Designing a Minibinder Against the Repressor AseR

The target is AseR, a bacterial transcriptional repressor of the helix-turn-helix family. Its site is mostly helical, made from a short patch early in the chain together with a longer stretch near the C-terminus and the loop that follows.

Target sequence: MAHITFTETVTIHQALSDPLRILIMRLLMERELCVCELVRALEEPQYKVSRHLAVLKNAGLVRDWREGTWMHYELAPTLPETWMAALRALMAVWDTQTEIQATLWRLHQRADRKPGEAVGCCKE

The binder is a 76-residue minibinder with three helices.

Starting sequence: QNKLFGLDAEYELGKALLKKLDKGYDFTGLPKEFVESRIRVYEFGVKNAKSDKERAAAQAWLDAFLLIRERQEKLQ

Predicted starting complex, target first:
């Protein structure tokens, strides 16, 4: 979305009006993530995370791509700088919330894995 | 191959960052709001750790970002 209409602005606000979608957006502001990293940090089932990612993608806030068997997500590179500035301002507000801090804390910890556990965690 | 798991990996990565800082690697170019956000996250981790291992991992990362912030402040 190089140029965002007023209707598209409303759609973006609607997409951000959900606790899980706010958490997803905040995680993706850190870096691109695969779906299993999102599932682990959010502690939500993959089908639910994927449904909310679709809403964010349809609003033009995120994009996806596939690398082998893994789906990756990132903030949409077509977002105008005005929206990036707004998201950074929202980040400062969001980061005062304990749930945001806890979710970021889980993202920055590596997943606990037993020796020999398969590298297919994103397939769940 | 070296396989790191969970909290042991987080502790080692935090210590590795501190070691890079001690060797003179410069992270002062990071956005100040990013550094502050990381400090908040790792302060949360230290306060809410459920084990000594979890607390040590959080503390290692916190120490690294506190040092980065200190160096950013000295450049002003």
């Amino acid at each position: 979305m190089a140029h965002i209409t007023f209707t598209e602005t409303v759609t973006i606000h609607q997409a951000l009006s959900d606790p899980l979608r706010i958490l997803i957006m905040r995680l993706l502001m850190e870096r691109e993530l695969c779906v299993c990293e999102l599932v682990r940090a959010l502690e939500e089932p993959q089908y639910k995370v994927s449904r909310h990612l679709a809403v964010l993608k349809n609003a033009g806030l995120v994009r996806d791509w596939r690398e082998g068997t893994w789906m990756h997500y990132e903030l949409a590179p077509t977002l105008p700088e005005t929206w990036m500035a707004a998201l950074r301002a929202l980040m400062a507000v969001w980061d005062t919330q304990t749930e945001i801090q806890a979710t970021l804390w889980r993202l920055h910890q590596r997943a606990d894995r037993k020796p020999g556990e398969a590298v297919g965690c994103c397939k769940e | 191959q070296n396989k790191l798991f969970g909290l042991d990996a987080e502790y080692e990565l935090g210590k590795a960052l501190l070691k890079k800082l001690d060797k003179g690697y410069d992270f002062t170019g990071l956005p100040k709001e990013f550094v502050e956000s990381r400090i908040r996250v790792y302060e949360f981790g230290v306060k809410n750790a459920k084990s000594d291992k979890e607390r040590a991992a959080a503390q290692a990362w916190l120490d690294a970002f506190l040092l980065i912030r200190e160096r950013q402040e000295k450049l002003q």

On the target, the helical part of the site comprises Arg26, Glu30, Ala92, Asp95, Thr96, Thr98, Gln101, Ala102, Leu104, Trp105, His108 and Gln109, and the loop adds Ala111, Asp112 and Glu117. Every structure described here, and every gain, loss or tie, is estimated by computation rather than measured. All substitutions are made in the binder, and each design is built from the running best and compared with it. At first that is the starting design, which has no reliably predicted placement on AseR.

The first design changes Ser37 to Ala and Phe44 to Glu, both in helix 2, and it ranks lower. It removes a hydroxyl group and trades an aromatic ring for a negative charge. Neither this design nor its parent settles convincingly on the target, so there are no contacts to explain the decline. The starting design remains the running best.

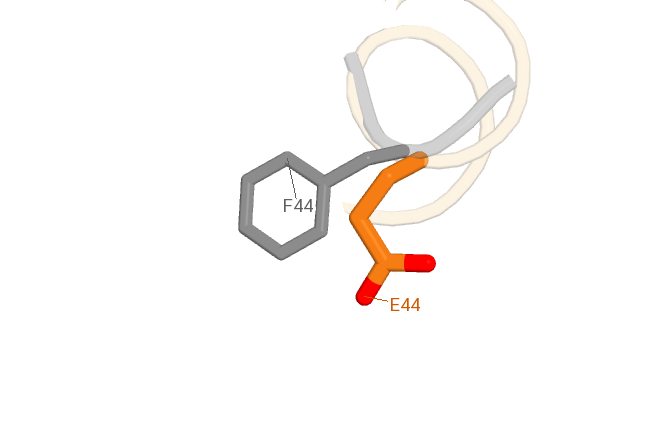
Phe44 to Glu, with the old binder laid onto the new pose and no target residue near enough to draw; close-ups show the old side chain in gray, the new one in orange and any target residues in blue. In every panel, a dashed line is a polar contact in that particular model; only those that persist from model to model count as bonds in the text.

The next design combines Glu33 to Ser with Phe44 to Met, again in helix 2, and it also ranks lower. Methionine keeps position 44 hydrophobic, but the binder's placement is still uncertain. Both designs so far give up Phe44, which hints that the ring is useful, although each carries another substitution that could be responsible. Neither is kept.

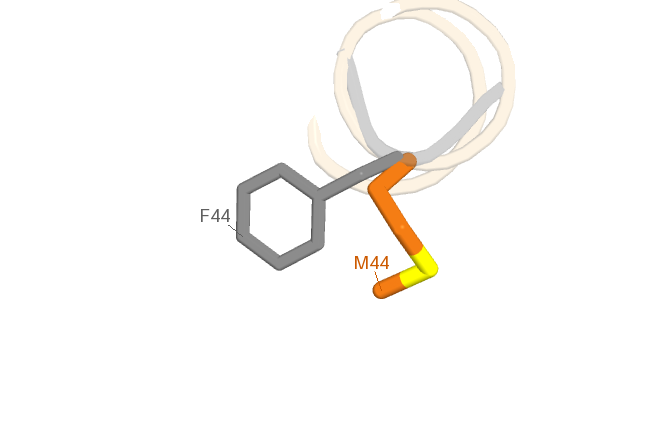
Phe44 to Met, with the old binder laid onto the new pose and no target residue within drawing range.

With Glu10 to Leu in helix 1 and Pro31 to Ala in a loop, predicted binding is far stronger. The binder now has a well-defined position, in which Leu10 lies against the target's Trp105 and His108. Leucine can cover these rings without the cost of stripping water from a charged glutamate, which makes it a plausible source of the gain. Ala31 makes no lasting contact, but removing a proline could act through the binder's backbone, so the credit cannot be divided. Both substitutions enter the running best.

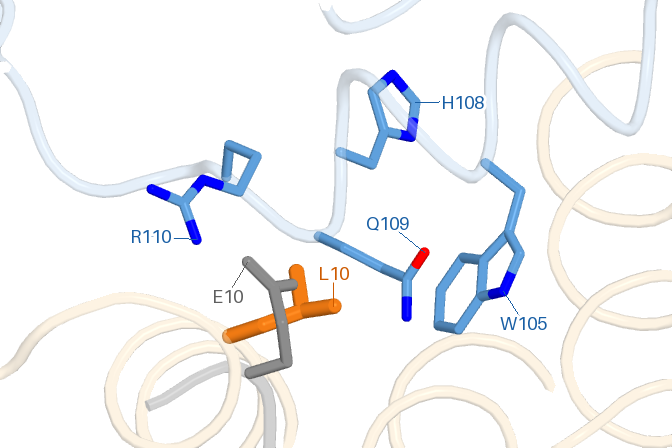
Glu10 to Leu, shown with the target's Trp105, His108, Gln109 and Arg110.

Changing Gly6 to Ala in the N-terminal loop and Arg38 to Leu in helix 2 gives a design that ranks far lower. Before the change, Gly6 grazes the target's Gln109, Ala111 and Asp112. Arg38 forms a salt bridge with Glu30 and a hydrogen bond with His108, while lying near the similarly charged Arg26. Afterward, the binder can no longer be placed with confidence. Alanine may restrict a loop that needs glycine's flexibility, or leucine may suit the polar surroundings of position 38 poorly. The pair is discarded.

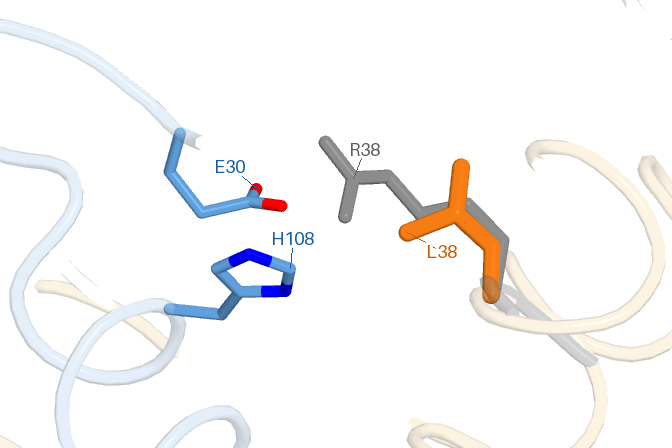
Arg38 to Leu, with the variant laid onto the earlier design's pose beside the target's Glu30 and His108.

Glu54 to Ala, alone in helix 3, makes predicted binding stronger. The glutamate forms a hydrogen bond with the target's Gln109, whereas alanine only brushes Gln109 and Trp105, so the contacts do not readily explain the gain. Perhaps the bond does not repay the cost of holding a charged group at the interface, and alanine's preference for helices may also help. Ala54 is carried forward.

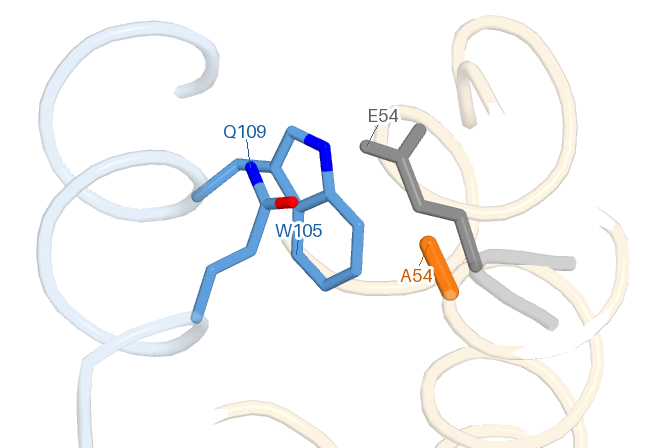
Glu54 to Ala, shown with the target's Trp105 and Gln109.

The design with Leu13 to Arg in helix 1 and Phe34 to Lys in helix 2 ranks higher. Leu13 has no persistent partner on the target, but the longer arginine reaches the backbone of Ala111 and forms a hydrogen bond. Position 34 makes no stable contact either way, and lysine probably suits it if it faces water. Meanwhile, the binder's Arg38 loses both its hydrogen bond to His108 and its unfavorable closeness to Arg26. Any of these changes could contribute, and the running best takes both substitutions.

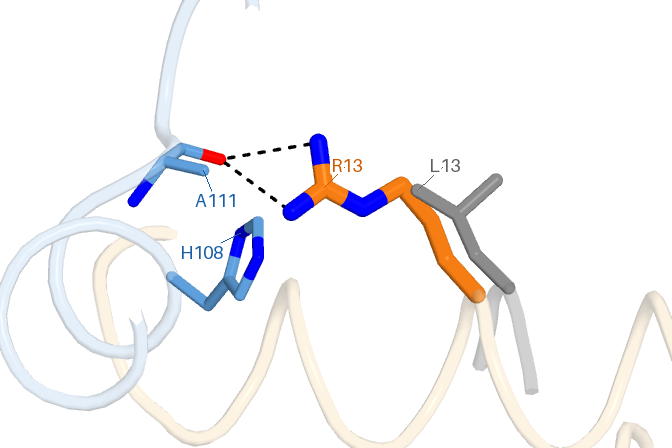
Leu13 to Arg, shown with the target's His108 and Ala111.

When Arg13 to Leu is paired with Ala58 to Pro in helix 3, predicted binding is far weaker. Leu13 rests on the target's Pro115 in place of the bond to Ala111, and Pro58 meets Trp105 as the alanine does. Other contacts rearrange. The binder's Leu7 moves from Gln109 to Trp105, Leu10 leaves His108 and Ser37 stops packing on Asp95, while Glu33 picks up Met91 and Arg38 settles against His108. Proline lacks the backbone NH that a helix uses for hydrogen bonding, and earlier designs dock with Leu13, so a distorted helix 3 is the likelier cause, though this is unproven. Arg13 and Ala58 stay.

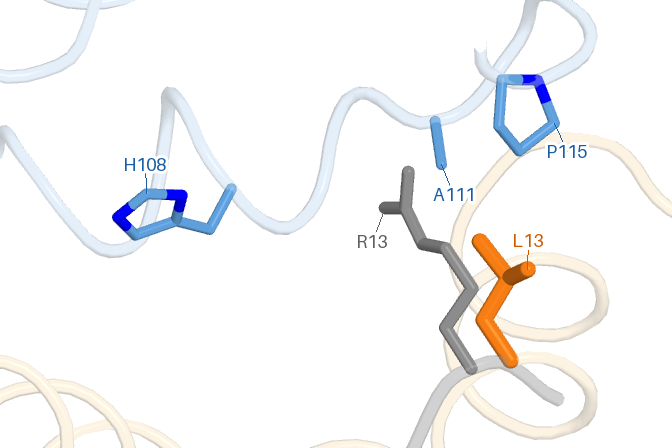
Arg13 to Leu, shown with the target's His108, Ala111 and Pro115.

Phe5 to Ile, in the N-terminal loop, leaves the ranking about the same. The phenylalanine ring lies against the target's Asp112, while isoleucine finds no regular partner. A ring resting on a charged loop residue apparently adds little. With no clear gain, the running best keeps Phe5.

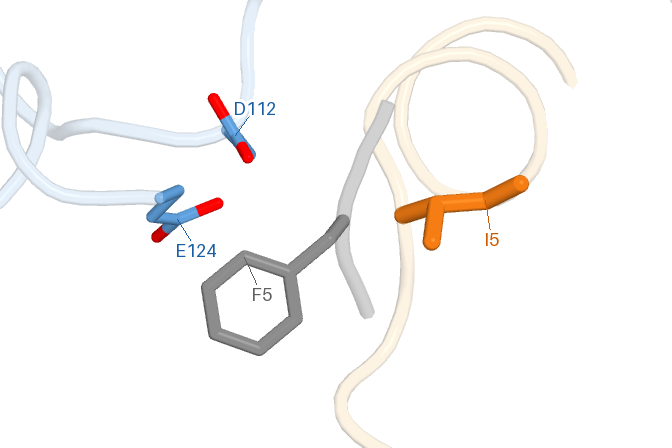
Phe5 to Ile, shown with the target's Asp112 and Glu124.

After Arg38 to Glu in helix 2, predicted binding is essentially unchanged. The salt bridge with the target's Glu30 gives way to two negative charges near each other, while the binder's Arg13 gains a salt bridge with Asp112. The new pair may offset the lost one, or these charges may be well screened by water. Either way, the bridge to Glu30 looks dispensable, so its loss alone is a poor explanation for the earlier design containing Leu38. Arg38 is retained.

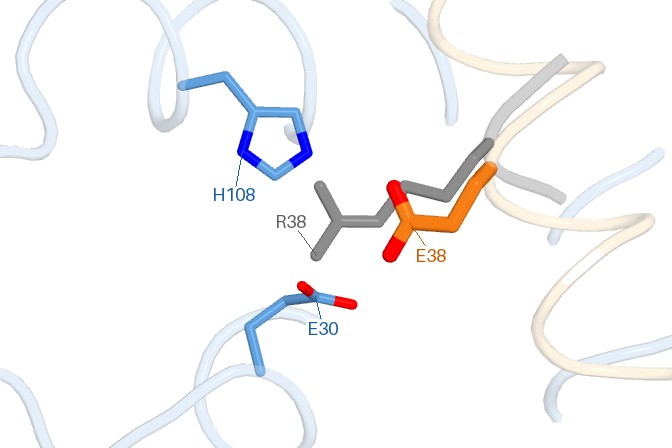
Arg38 to Glu, shown with the target's Glu30 and His108.

A design carrying Phe5 to Tyr and Gly6 to Ser in the same loop ranks lower. Tyr5 loses the ring contact with the target's Asp112. Gly6 bonds to Asp112 through its backbone, and Ser6 also forms a hydrogen bond with that residue, but the neighboring Leu7 comes away from Gln109. Since Ile5 gives up the same ring contact at no clear cost, suspicion falls on position 6. Both designs that replace Gly6 rank lower, consistent with a loop shape that favors glycine, although neither changes it alone. The running best stands.

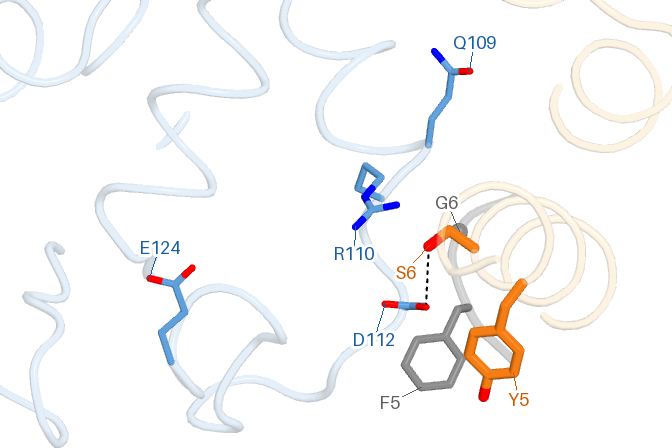
Phe5 to Tyr and Gly6 to Ser, shown with the target's Gln109, Arg110, Asp112 and Glu124.

Leu7 to Ile, in helix 1, makes no appreciable difference to predicted binding. Both side chains sit against the target's Gln109. They have the same size and similar hydrophobicity, and this contact seems indifferent to where the chain branches. Leu7 remains.

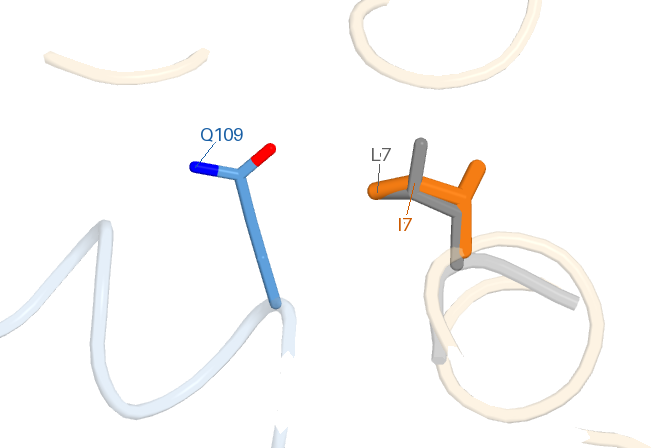
Leu7 to Ile, shown with the target's Gln109.

Predicted binding is weaker with Glu33 to Lys in helix 2. Either residue makes only glancing contact with the target's Ala92, so the direct contacts explain little. Farther along the helix, however, the binder's Arg40 loses its packing on Thr96. An added positive charge near Lys34 and Arg40 may unsettle this part of the binder. Glu33 is kept.

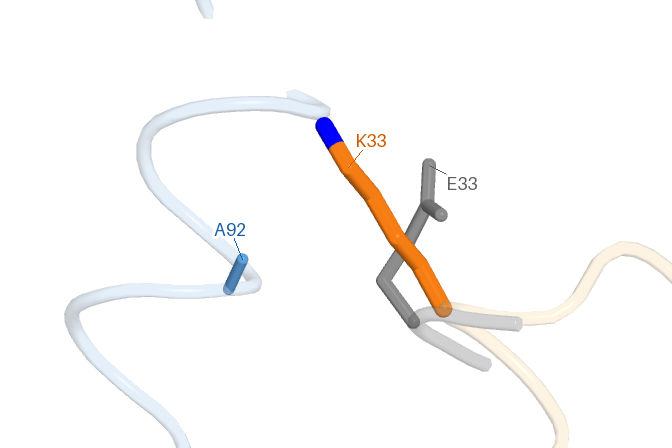
Glu33 to Lys, shown with the target's Ala92.

Leu10 to Pro, in helix 1, ranks far lower. Where leucine covers the target's Trp105 and His108, proline only skims Ala111, and the whole binder shifts. Its Leu7 leaves Gln109 and Ser37 no longer packs on Asp95, while Glu33 gains contact with Met91. The result supports an anchoring role for Leu10, although proline probably harms the helix as well as removing the contact. The substitution is dropped.

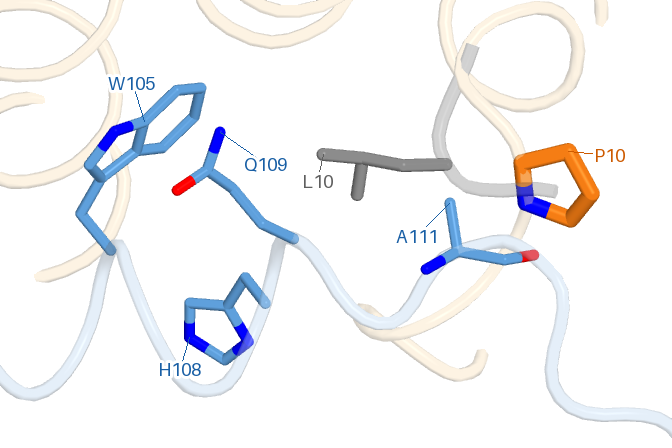
Leu10 to Pro, shown with the target's Trp105, His108, Gln109 and Ala111.

Changing Tyr42 to Glu in helix 2 makes predicted binding far weaker. Tyrosine presses against the target's Trp105 and His108, and glutamate hardly reaches them. The binder's Leu10 also loses Trp105, and Arg38 gives up its salt bridge with Glu30 and packs on His108. Glutamate suits a helix reasonably well, so the likely problem is a charge replacing a broad ring in a cluster of side chains that support one another. Tyr42 stays in the running best.

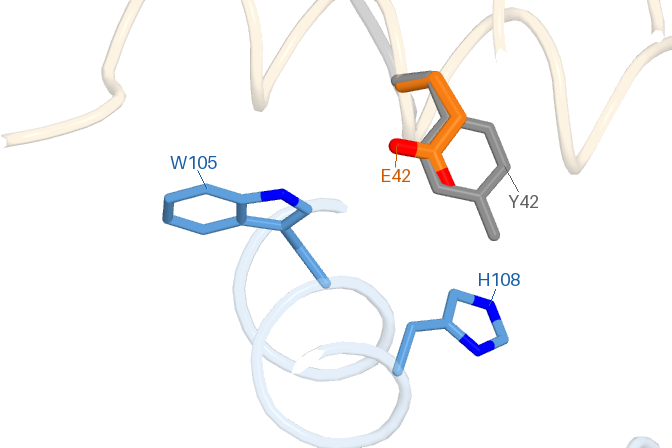
Tyr42 to Glu, shown with the target's Trp105 and His108.

Leu7 to Val in helix 1, together with Lys74 to Ala in helix 3, ranks about level with the running best. Valine keeps the packing on the target's Gln109 and adds a hydrogen bond between the two backbones, and the binder's Glu33 gains contact with Met91. Position 74 has no sustained contact before or after. Position 7 again appears tolerant of aliphatic side chains, and the extra contacts bring no evident benefit. Neither substitution is adopted.

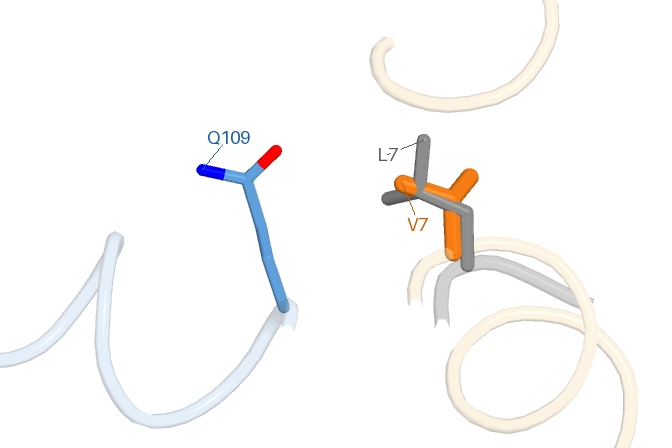
Leu7 to Val, shown with the target's Gln109.

With Asp22 to Glu in helix 1 and Leu75 to Ala in helix 3, predicted binding stays much as it is. Neither position engages the target consistently in either design, which probably explains the tie. The running best is unchanged.

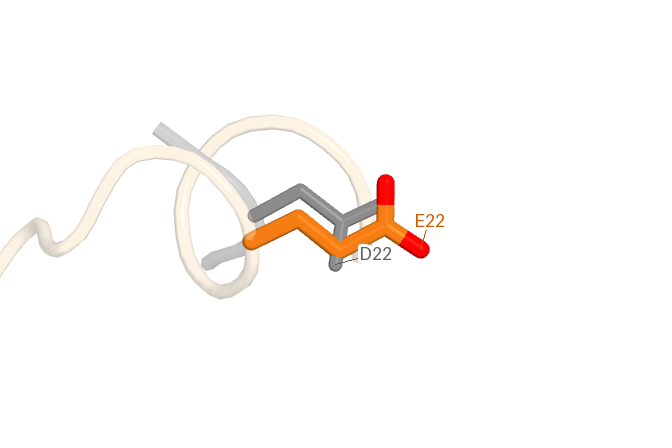
Asp22 to Glu, with no target residue close enough to be drawn.

The best design overall carries Glu10 to Leu, Leu13 to Arg, Pro31 to Ala, Phe34 to Lys and Glu54 to Ala. It ranks far higher than the start and has a confidently predicted interface, though whether it really binds is unknown.

Final sequence: QNKLFGLDALYERGKALLKKLDKGYDFTGLAKEKVESRIRVYEFGVKNAKSDKARAAAQAWLDAFLLIRERQEKLQ

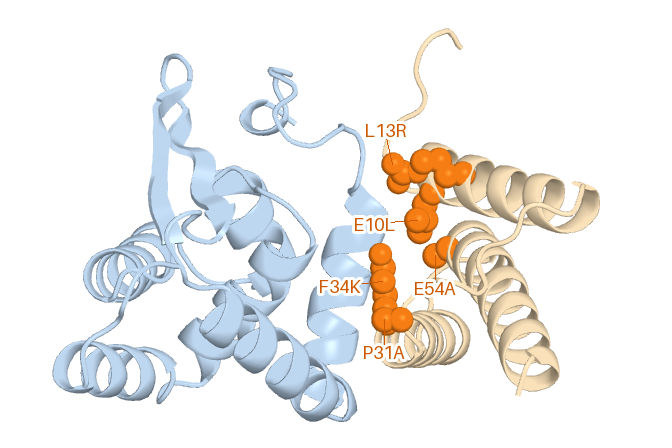
The whole final complex, with the target in pale blue, the binder in pale orange and the side chains that differ from the start as orange spheres.

Above all, the predictions favor hydrophobic cover for the target's Trp105 and His108, supplied by an aliphatic side chain at binder position 10 and an aromatic one at 42. The binder's Val41, Phe44 and Ala58 also surround Trp105, with Val41 extending to Leu104 and Phe44 to Thr98, Gln101 and Ala102. Alongside them, the binder's Ser37 forms hydrogen bonds with Arg26 and Asp95, and Arg40 lies against Thr96 and Gln101. The separate worth of these supporting residues is untested.

Toward the target's loop, the favored binder has glycine at 6 by Asp112, leucine, isoleucine or valine at 7 against Gln109, arginine at 13 reaching the backbone of Ala111, and alanine rather than glutamate at 54. Position 38 accepts either charge, and position 5 accepts isoleucine. The predictions argue against glutamate at 42, lysine at 33 and proline at 10, and, less certainly, against proline at 58 or replacing Gly6.